Mutating a nanobody against a Pontibacter DUF429 domain-containing protein

Target sequence: MDDTHMGIDFGAKLAGTTAVAMVRDGALRLWQSEKGKDADSWLLYLIAELQPKVIFLDAPLSLPKVYAREAFTTASDFFYRQADREVQAMSPMFIGGLTARAIKLRTQLAAQGIAVLETYPSQANRLLFPHLQGYKKSLAALPTYAGALQGLLSCPLPIPPANWHQVDAILAWNSSYRHLHHQAILYGDPKEGVVIV

Starting nanobody, numbered sequentially along the chain: EVQLQASGGGFVQPGGSLRLSCAASGSTDGIDAIGWFRQAPGKEREFVSAIGWRGSNFSYYADSVKGRFTISRDNSKNTVYLQMNSLRAEDTATYYCAPGEDAKDPNDIDYWGQGTQVTVSS

Predicted structure:
Amino acid sequence: MDDTHMGIDFGAKLAGTTAVAMVRDGALRLWQSEKGKDADSWLLYLIAELQPKVIFLDAPLSLPKVYAREAFTTASDFFYRQADREVQAMSPMFIGGLTARAIKLRTQLAAQGIAVLETYPSQANRLLFPHLQGYKKSLAALPTYAGALQGLLSCPLPIPPANWHQVDAILAWNSSYRHLHHQAILYGDPKEGVVIV
Amino acid sequence: EVQLQASGGGFVQPGGSLRLSCAASGSTDGIDAIGWFRQAPGKEREFVSAIGWRGSNFSYYADSVKGRFTISRDNSKNTVYLQMNSLRAEDTATYYCAPGEDAKDPNDIDYWGQGTQVTVSS
């Protein structure tokens, strides 16, 4: 059952910073895009190979509700969603290219019956590891996080994460696990889009 | 890969002004925006301002700096500027700049360099 969902840290198209976590053969496996190559094409190929039913994606999947036709008269924030403010995320408008690519990806995958939901690994870190230091500050903290993840996860992690993008993919996967086991926390306004952790 | 370097910090009295620079080198083809962030001692890094980069035409400000700070760019120099006017003690911080696509969370940026120190003190 825990081999049907996938966590994705969604990065810039050519930076080699898109990372994926999914259970295969009873263990959590990690993949990462290659610098200089189109991560979106690579991700679609990988998803076609692994066939997840649910994806938790670390990228905005909606816009502030001021852009919705039915809500435009009462909304005044053109830059932030309520979810962004609750989890201290960047505006989907500041990272607009990433937002557009993420929404396009969800639209394409929905046509294939694959659900794509939004998550935010920095909020997962705050909830799960409030006493750990150094998250995304330097690689020196990475072994501490790898150990903490191995103690937390519901499945083996035989190869430790090599970078913070892989840590974030694991955290996204763990949020999908929590969601499927009715343990997730929702942030934001459902009419605007929620972040699930 | 792009490299961003912040500079222009210093000491200034309350009410004074400073202009920060964020110089971009390397490949900028994948950048949609450049943002300014700051971190005061003992506080989390917070968003200050952002500007669209090549083909994006927007600027945005955190509520705490609206009307006092102006962000701009000079495409011929691959540089973004932050003009900070009417400075207050609470603007004291190390200021950093970062590209938009990799900055989903102020804490998601693993290396922003040393930044540039702004100190507002009487």

Nothing here is measured in a lab: every structure and every effect is a computed prediction.

1. The Asn107Leu/Asp108Ile mutant's predicted affinity for the target decreases sharply. In the starting binder's CDR3, Asn107 grazes target Arg126, Tyr135, Lys136 and Lys137, and Asp108 packs against target Lys136. The mutant has no reliable bound structure. Two hydrophobic side chains plausibly suit this positively charged patch poorly, though their effects cannot be separated.

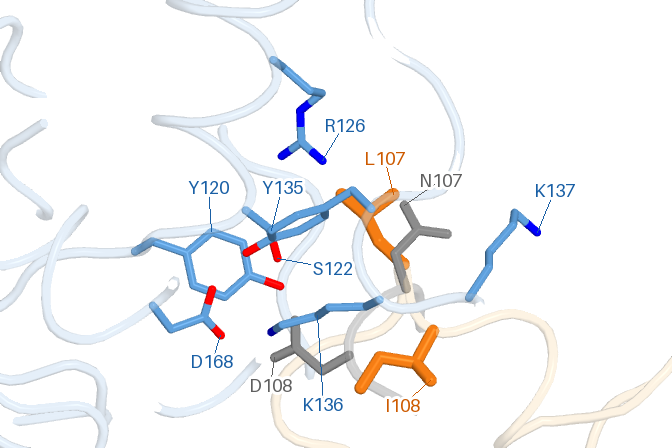
Asn107Leu and Asp108Ile near target Arg126, Tyr135, Lys136 and Lys137, with old side chains in gray, new ones in orange and target residues in blue. Here and below, any dashes link polar atoms that lie close in one sampled model; the text counts only contacts that most of the models share.

2. If Ala33Leu is engineered into the starting binder, it is predicted to become a much looser partner. Ala33, in CDR1, rests against target Phe94, and with leucine there the binder cannot be placed with confidence. The likely reason is that a methyl group fits beside the ring while a larger, branched side chain crowds it.

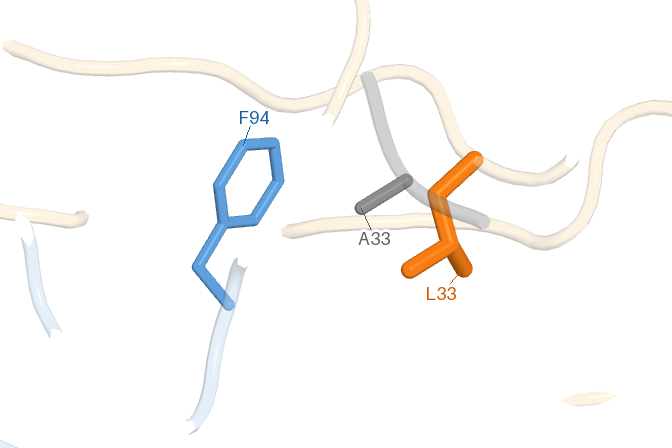
Ala33Leu beside target Phe94.

3. For the Pro106Ser/Asp110Tyr mutant, predicted affinity stays about level with the starting design. In CDR3, serine loosens the packing that Pro106 has with target Met90, while Tyr110 packs on target Lys137, which the aspartate only brushes. A like-charge approach between binder Arg45 and that lysine also disappears. Gains and losses may cancel, and neither mutation is kept.

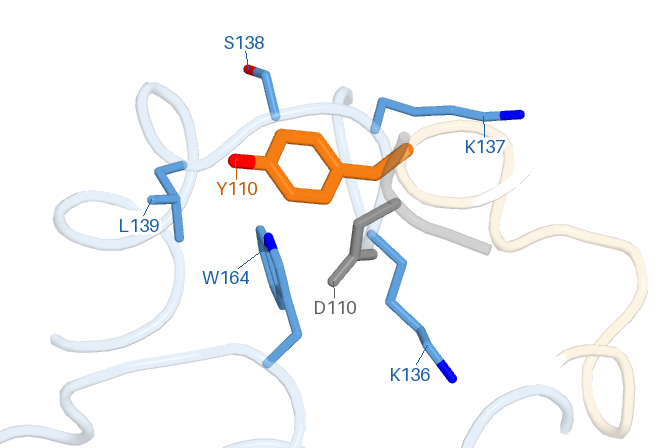
Asp110Tyr near target Lys136, Lys137 and Trp164.

4. In the presence of Asn107Pro, modelled binding appears greatly diminished. Asn107 has only glancing contact with target Arg126 and Tyr135 through Lys137, yet the mutant finds no dependable binding position. The contacts do not explain this. Proline may force an unsuitable backbone shape on CDR3.

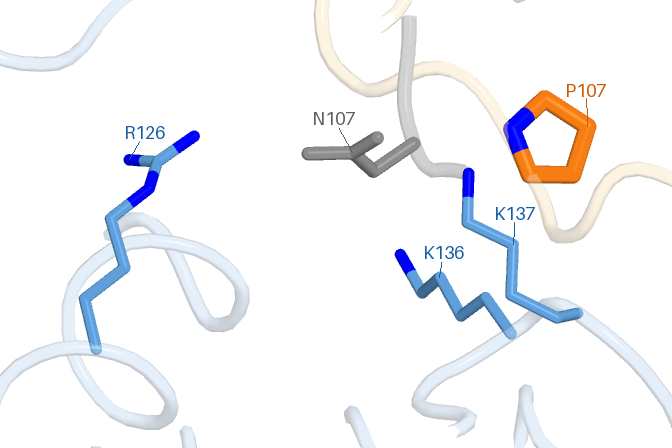
Asn107Pro, overlaid on the earlier pose, near target Arg126, Lys136 and Lys137.

5. The Gly100Ala mutant's predicted affinity decreases. Gly100, in CDR3, just reaches target Phe94 and Ile95, and adding a methyl group leaves the binder's placement uncertain. The loop may need glycine's small size or its unusual backbone freedom here.

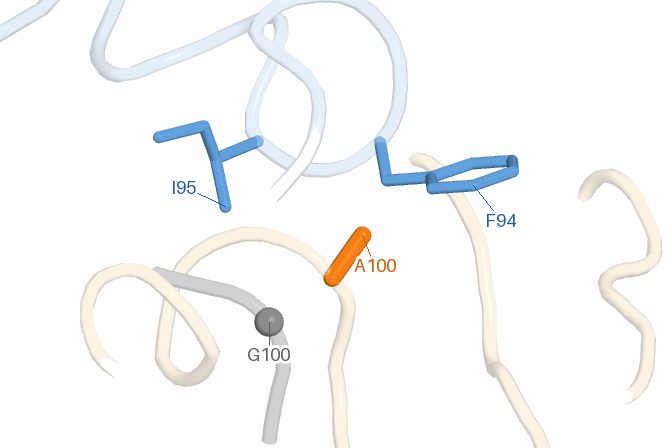
Gly100Ala next to target Phe94 and Ile95.

6. If Asp32Leu, Ile34Tyr, Phe58Trp and Asp105Glu are introduced together, the target is predicted to find the binder a tighter partner. In CDR1, Leu32 trades a hydrogen bond to the backbone of target Gly97 for packing on target Gly96 and Gly97, while position 34 still only skims target Phe94. In CDR2, Trp58 packs on target Phe79 and Met93, where phenylalanine merely grazes Phe79.

In CDR3, the longer Glu105 exchanges a hydrogen bond to target Tyr120 for one to Ser122 and forms a salt bridge with target Lys136, against which binder Asp108 stops packing. Binder Glu44 now pairs with target Lys137, and binder Arg45 no longer crowds that charge. Broader hydrophobic contact and better charge pairing could both contribute, but no mutation can be credited alone. All four carry forward in the best design so far.

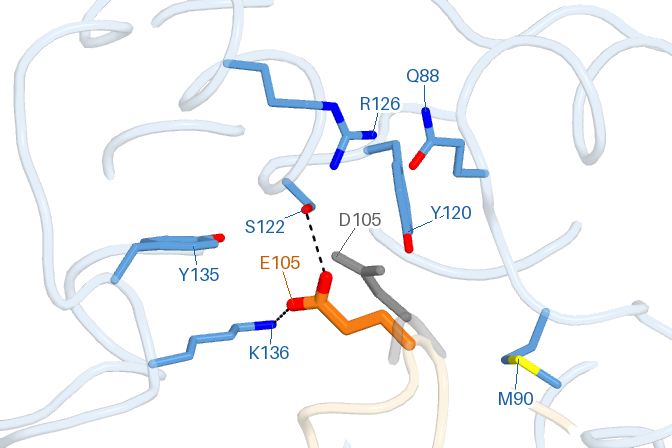
Asp105Glu among target Tyr120, Ser122 and Lys136.

7. For the Ala103Arg/Tyr111Phe mutant, predicted affinity rises relative to the best design so far. Ala103, in CDR3, simply packs on target Phe94. Arg103 instead lies against target Asp58, Ala59, Pro60, Ile95 and Tyr120, forms salt bridges with target Asp58 and Glu118, and hydrogen bonds to the backbone of target Thr119. Its long chain and charged tip suit this acidic site, apparently outweighing the like charge of nearby target Arg81.

Position 111 has no lasting target contact as either residue. Binder Ile109 gains a backbone hydrogen bond with target Lys136 and packs on Lys137, and binder Glu105 bonds to target Tyr120, while Trp58 loses target Met93. Both mutations are kept.

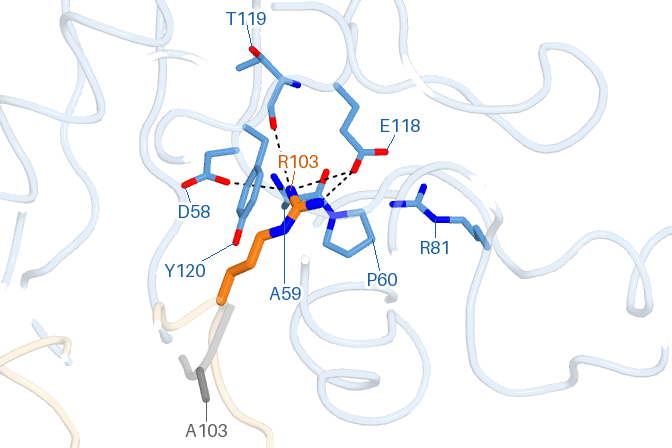
Ala103Arg with target Asp58, Arg81, Glu118, Thr119 and Tyr120.

8. With the reversion Arg103Ala, modelled binding appears diminished. Alanine returns to target Phe94, giving up the salt bridges to target Asp58 and Glu118, and binder Ile109 loses its hold on target Lys136 and Lys137. Because Phe111 is still present, this isolates the arginine's contribution and suggests that it also steadies the rest of CDR3. Arg103 stays.

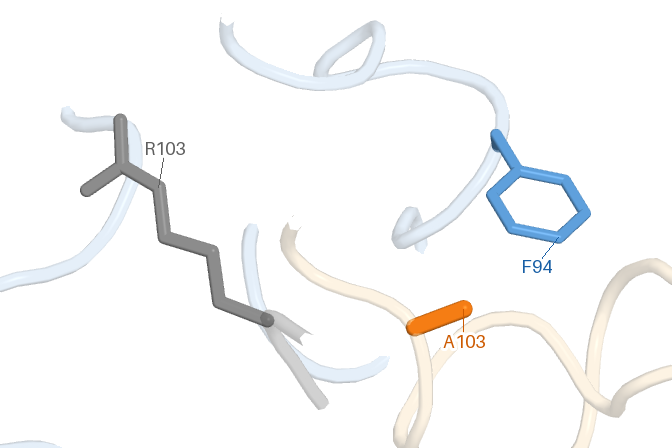
Arg103Ala beside target Phe94, with the earlier binder overlaid on the new pose.

9. The Asp102Pro mutant's predicted affinity drops steeply. Asp102, in CDR3, packs on target Gly11 and Ala12, whereas the proline version has no trustworthy bound structure. Proline removes a charge and a backbone NH and stiffens the loop, any of which might disturb the neighboring Arg103.

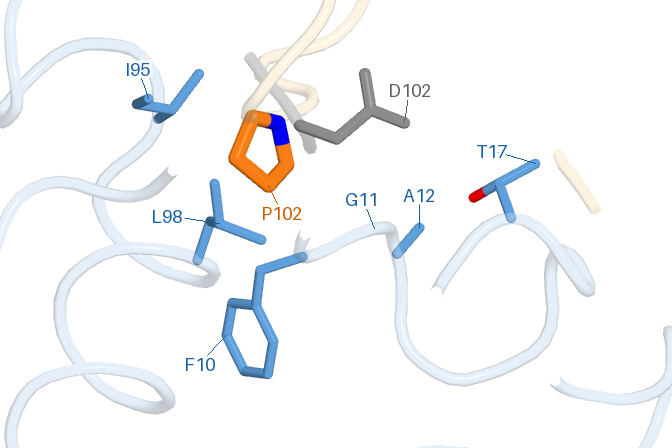
Asp102Pro, overlaid on the earlier pose, near target Gly11 and Ala12.

10. If Gly30Leu, Gly100Gln, Asp102Glu and Ile109Ser are combined, a much looser partner is predicted. Beforehand, Gly30 in CDR1 brushes target Gly97, Gly100 brushes target Phe94 through Gly96, Asp102 sits on target Gly11 and Ala12, and Ile109 holds target Lys136 and Lys137. No convincing complex emerges afterward. Enlarging Gly100 is a suspect, given the alanine result, but is not isolated here.

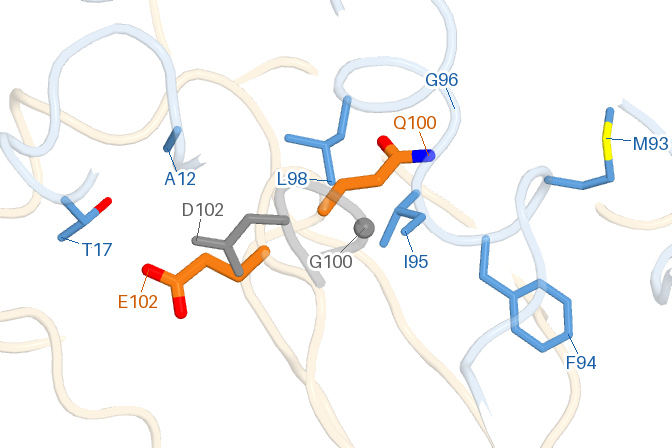
Asp102Glu and Gly100Gln near target Ala12, Phe94, Ile95 and Gly96.

11. For the Tyr34Asn/Asp102Pro mutant, predicted affinity falls far below that of the best design so far. Tyr34 hardly meets target Phe94, Asp102 packs on target Gly11 and Ala12, and the mutant's position is unresolved. The proline alone already has this effect, so little is learned about Asn34 except that it offers no rescue.

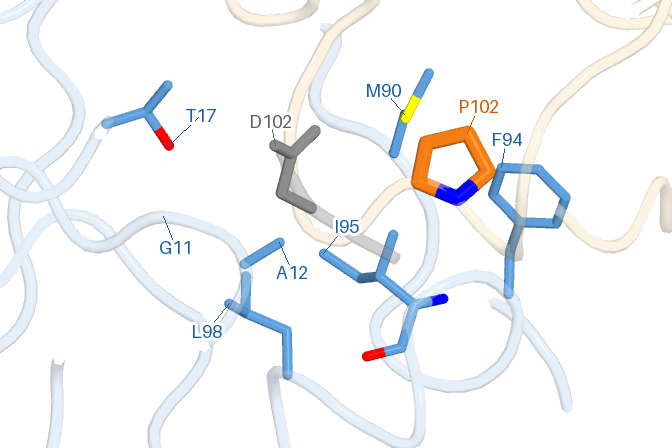
Asp102Pro, overlaid on the earlier pose, near target Gly11, Ala12 and Thr17.

12. In the presence of Gly35Phe, Pro99Tyr, Glu101Trp and Lys104Val, modelled binding appears much weaker. Gly35 in CDR1 and Pro99 in CDR3 lie at the edge of target Phe94. Binder Glu101 packs on target Ala12, and binder Lys104 by now only grazes target Met90. The mutant cannot be positioned reliably. Three new aromatic rings may overfill the space around the loops, although no single cause is established.

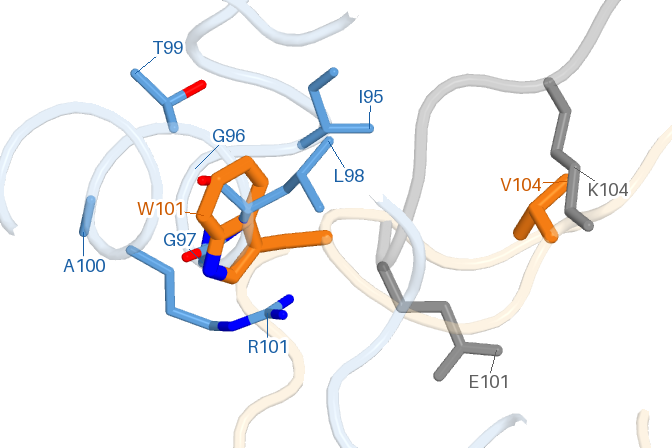
Lys104Val and Glu101Trp, overlaid on the earlier pose, near target Ile95 through Arg101.

13. The Leu32Pro mutant's predicted affinity decreases. Leucine packs on target Gly96 and Gly97, but proline only skims them and Phe94. Binder Glu101 also loses target Ala12, and Ile109 loses its backbone bond to target Lys136. Glycines leave the target's backbone exposed, and leucine's longer reach probably covers it better.

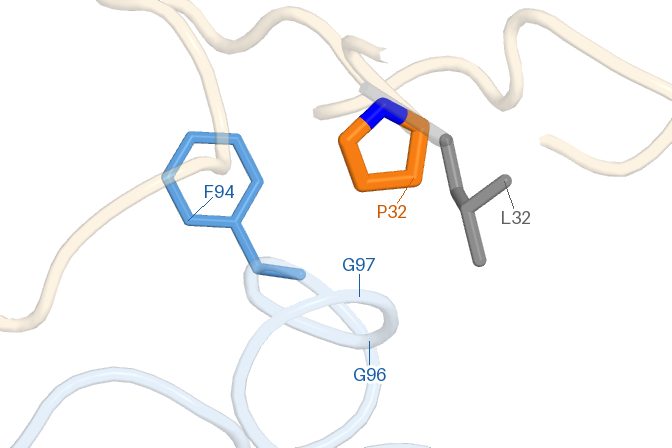
Leu32Pro beside target Phe94, Gly96 and Gly97.

14. If Gly100Asp and Asp102Pro are engineered in, the binder is expected to be a far looser partner. Gly100's light contact with target Phe94 through Gly96 and Asp102's packing on target Gly11 and Ala12 give way to an uncertain complex. Moving the acid two positions along the loop evidently does not offset the proline, and it puts a charge beside a hydrophobic surface.

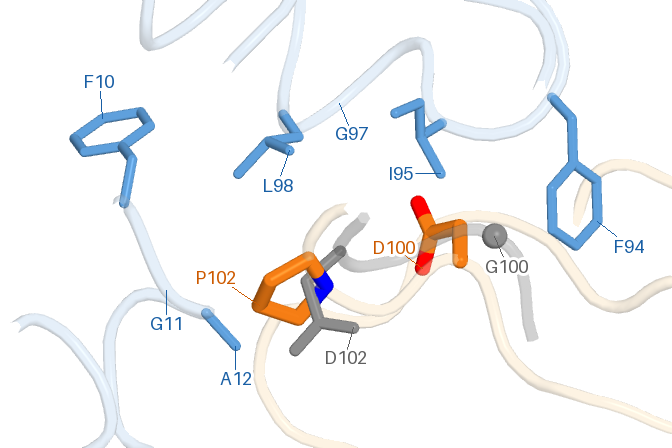
Asp102Pro and Gly100Asp near target Gly11, Ala12, Phe94 and Ile95.

15. For the Leu32Phe/Gly100Thr/Asn107Arg/Asp108Asn mutant, predicted affinity falls sharply, and no dependable bound structure is found. The mutations replace Leu32 on target Gly96 and Gly97 and enlarge Gly100 beside target Phe94. They also remove Asp108's salt bridge with target Lys136 and add a positive charge where Asn107 brushes target Lys136 and Lys137. Repulsion and crowding are both plausible causes.

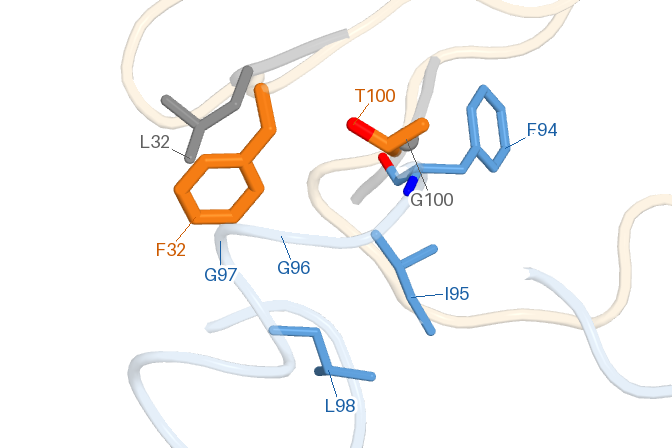
Leu32Phe and Gly100Thr, overlaid on the earlier pose, near target Phe94 through Leu98.

16. With Gly30Asp, Gly100Ser, Asn107Pro and Ile109Met, modelled binding appears greatly diminished. The binder shifts on the target. Asp30 leaves the vicinity of target Gly97 to pack on target Ala12 and Leu14 and hydrogen bond to the backbone of Ala15. Ser100 packs on target Phe94, and binder Glu44 and Arg45 engage target Arg85.

However, Pro107 only grazes target Lys137, and Met109 lacks isoleucine's backbone bond to Lys136 and packing on Lys137. Binder Leu32 and Ala33 also come off target Gly96, Gly97 and Phe94. The new contacts seem not to repay these losses.

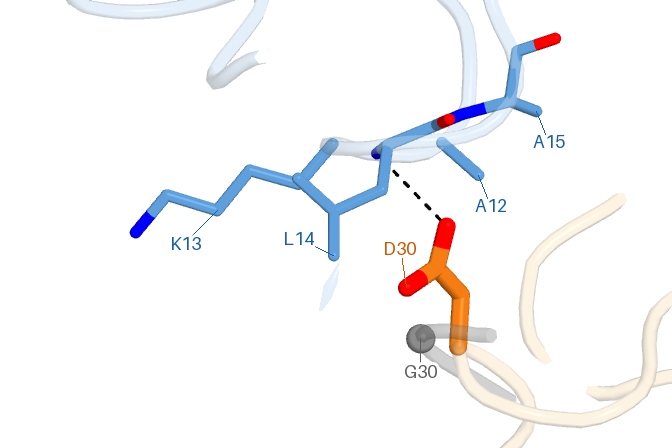
Gly30Asp near target Ala12, Leu14 and Ala15, with the earlier binder overlaid on the new pose.

17. The Ile109Tyr mutant's predicted affinity increases. Tyrosine retains the backbone hydrogen bond with target Lys136 and the packing on Lys137, and extends to target Ser138, Leu139 and Trp164. Binder Glu105 also gains packing on target Tyr135. The ring probably helps by covering hydrophobic surface beyond isoleucine's reach, and the mutation is kept.

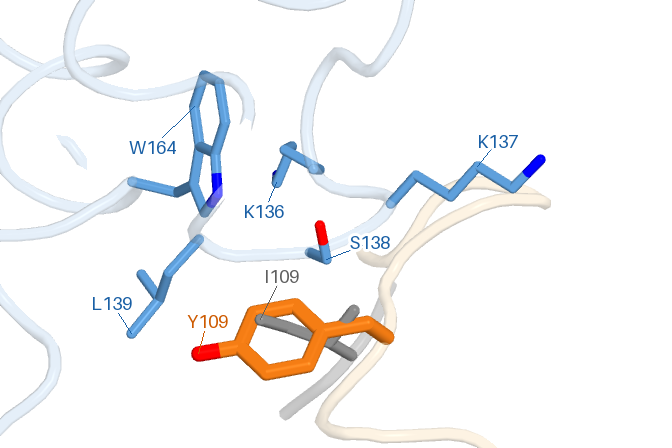
Ile109Tyr against target Lys136, Lys137, Ser138, Leu139 and Trp164.

Mutant 17 is the best design overall, with a confidently modelled interface and far stronger predicted binding than the start. It carries Asp32Leu, Ile34Tyr, Phe58Trp, Ala103Arg, Asp105Glu, Ile109Tyr and Tyr111Phe.

Final sequence: EVQLQASGGGFVQPGGSLRLSCAASGSTDGILAYGWFRQAPGKEREFVSAIGWRGSNWSYYADSVKGRFTISRDNSKNTVYLQMNSLRAEDTATYYCAPGEDRKEPNDYDFWGQGTQVTVSS

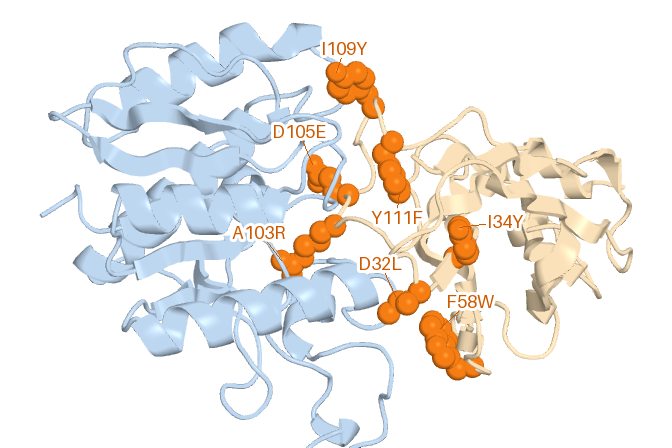
The final complex, with the target in pale blue, the binder in pale orange and side chains that differ from the start as orange spheres.

For this target, the predictions favor a long, positive side chain at binder position 103 to reach target Asp58 and Glu118, and an aromatic one at 109 to cover target Lys137 through Leu139 and Trp164. Single mutations support both, as they do leucine over proline at 32, against target Gly96 and Gly97.

With less direct evidence, they favor acids at binder positions 105 and 108 beside target Lys136. They also favor hydrophobic cover for target Phe79, Tyr80, Met90 and Phe94, supplied by binder Phe37, Phe47, Ala50, Trp58, Tyr60 and Trp112.

The predictions argue for keeping binder Ala33 small beside target Phe94 and for leaving binder Gly100 alone, since every mutant that replaces it ranks lower. They argue against proline at binder positions 32, 102 and 107, and against making 107 and 108 both hydrophobic beside the target's lysines.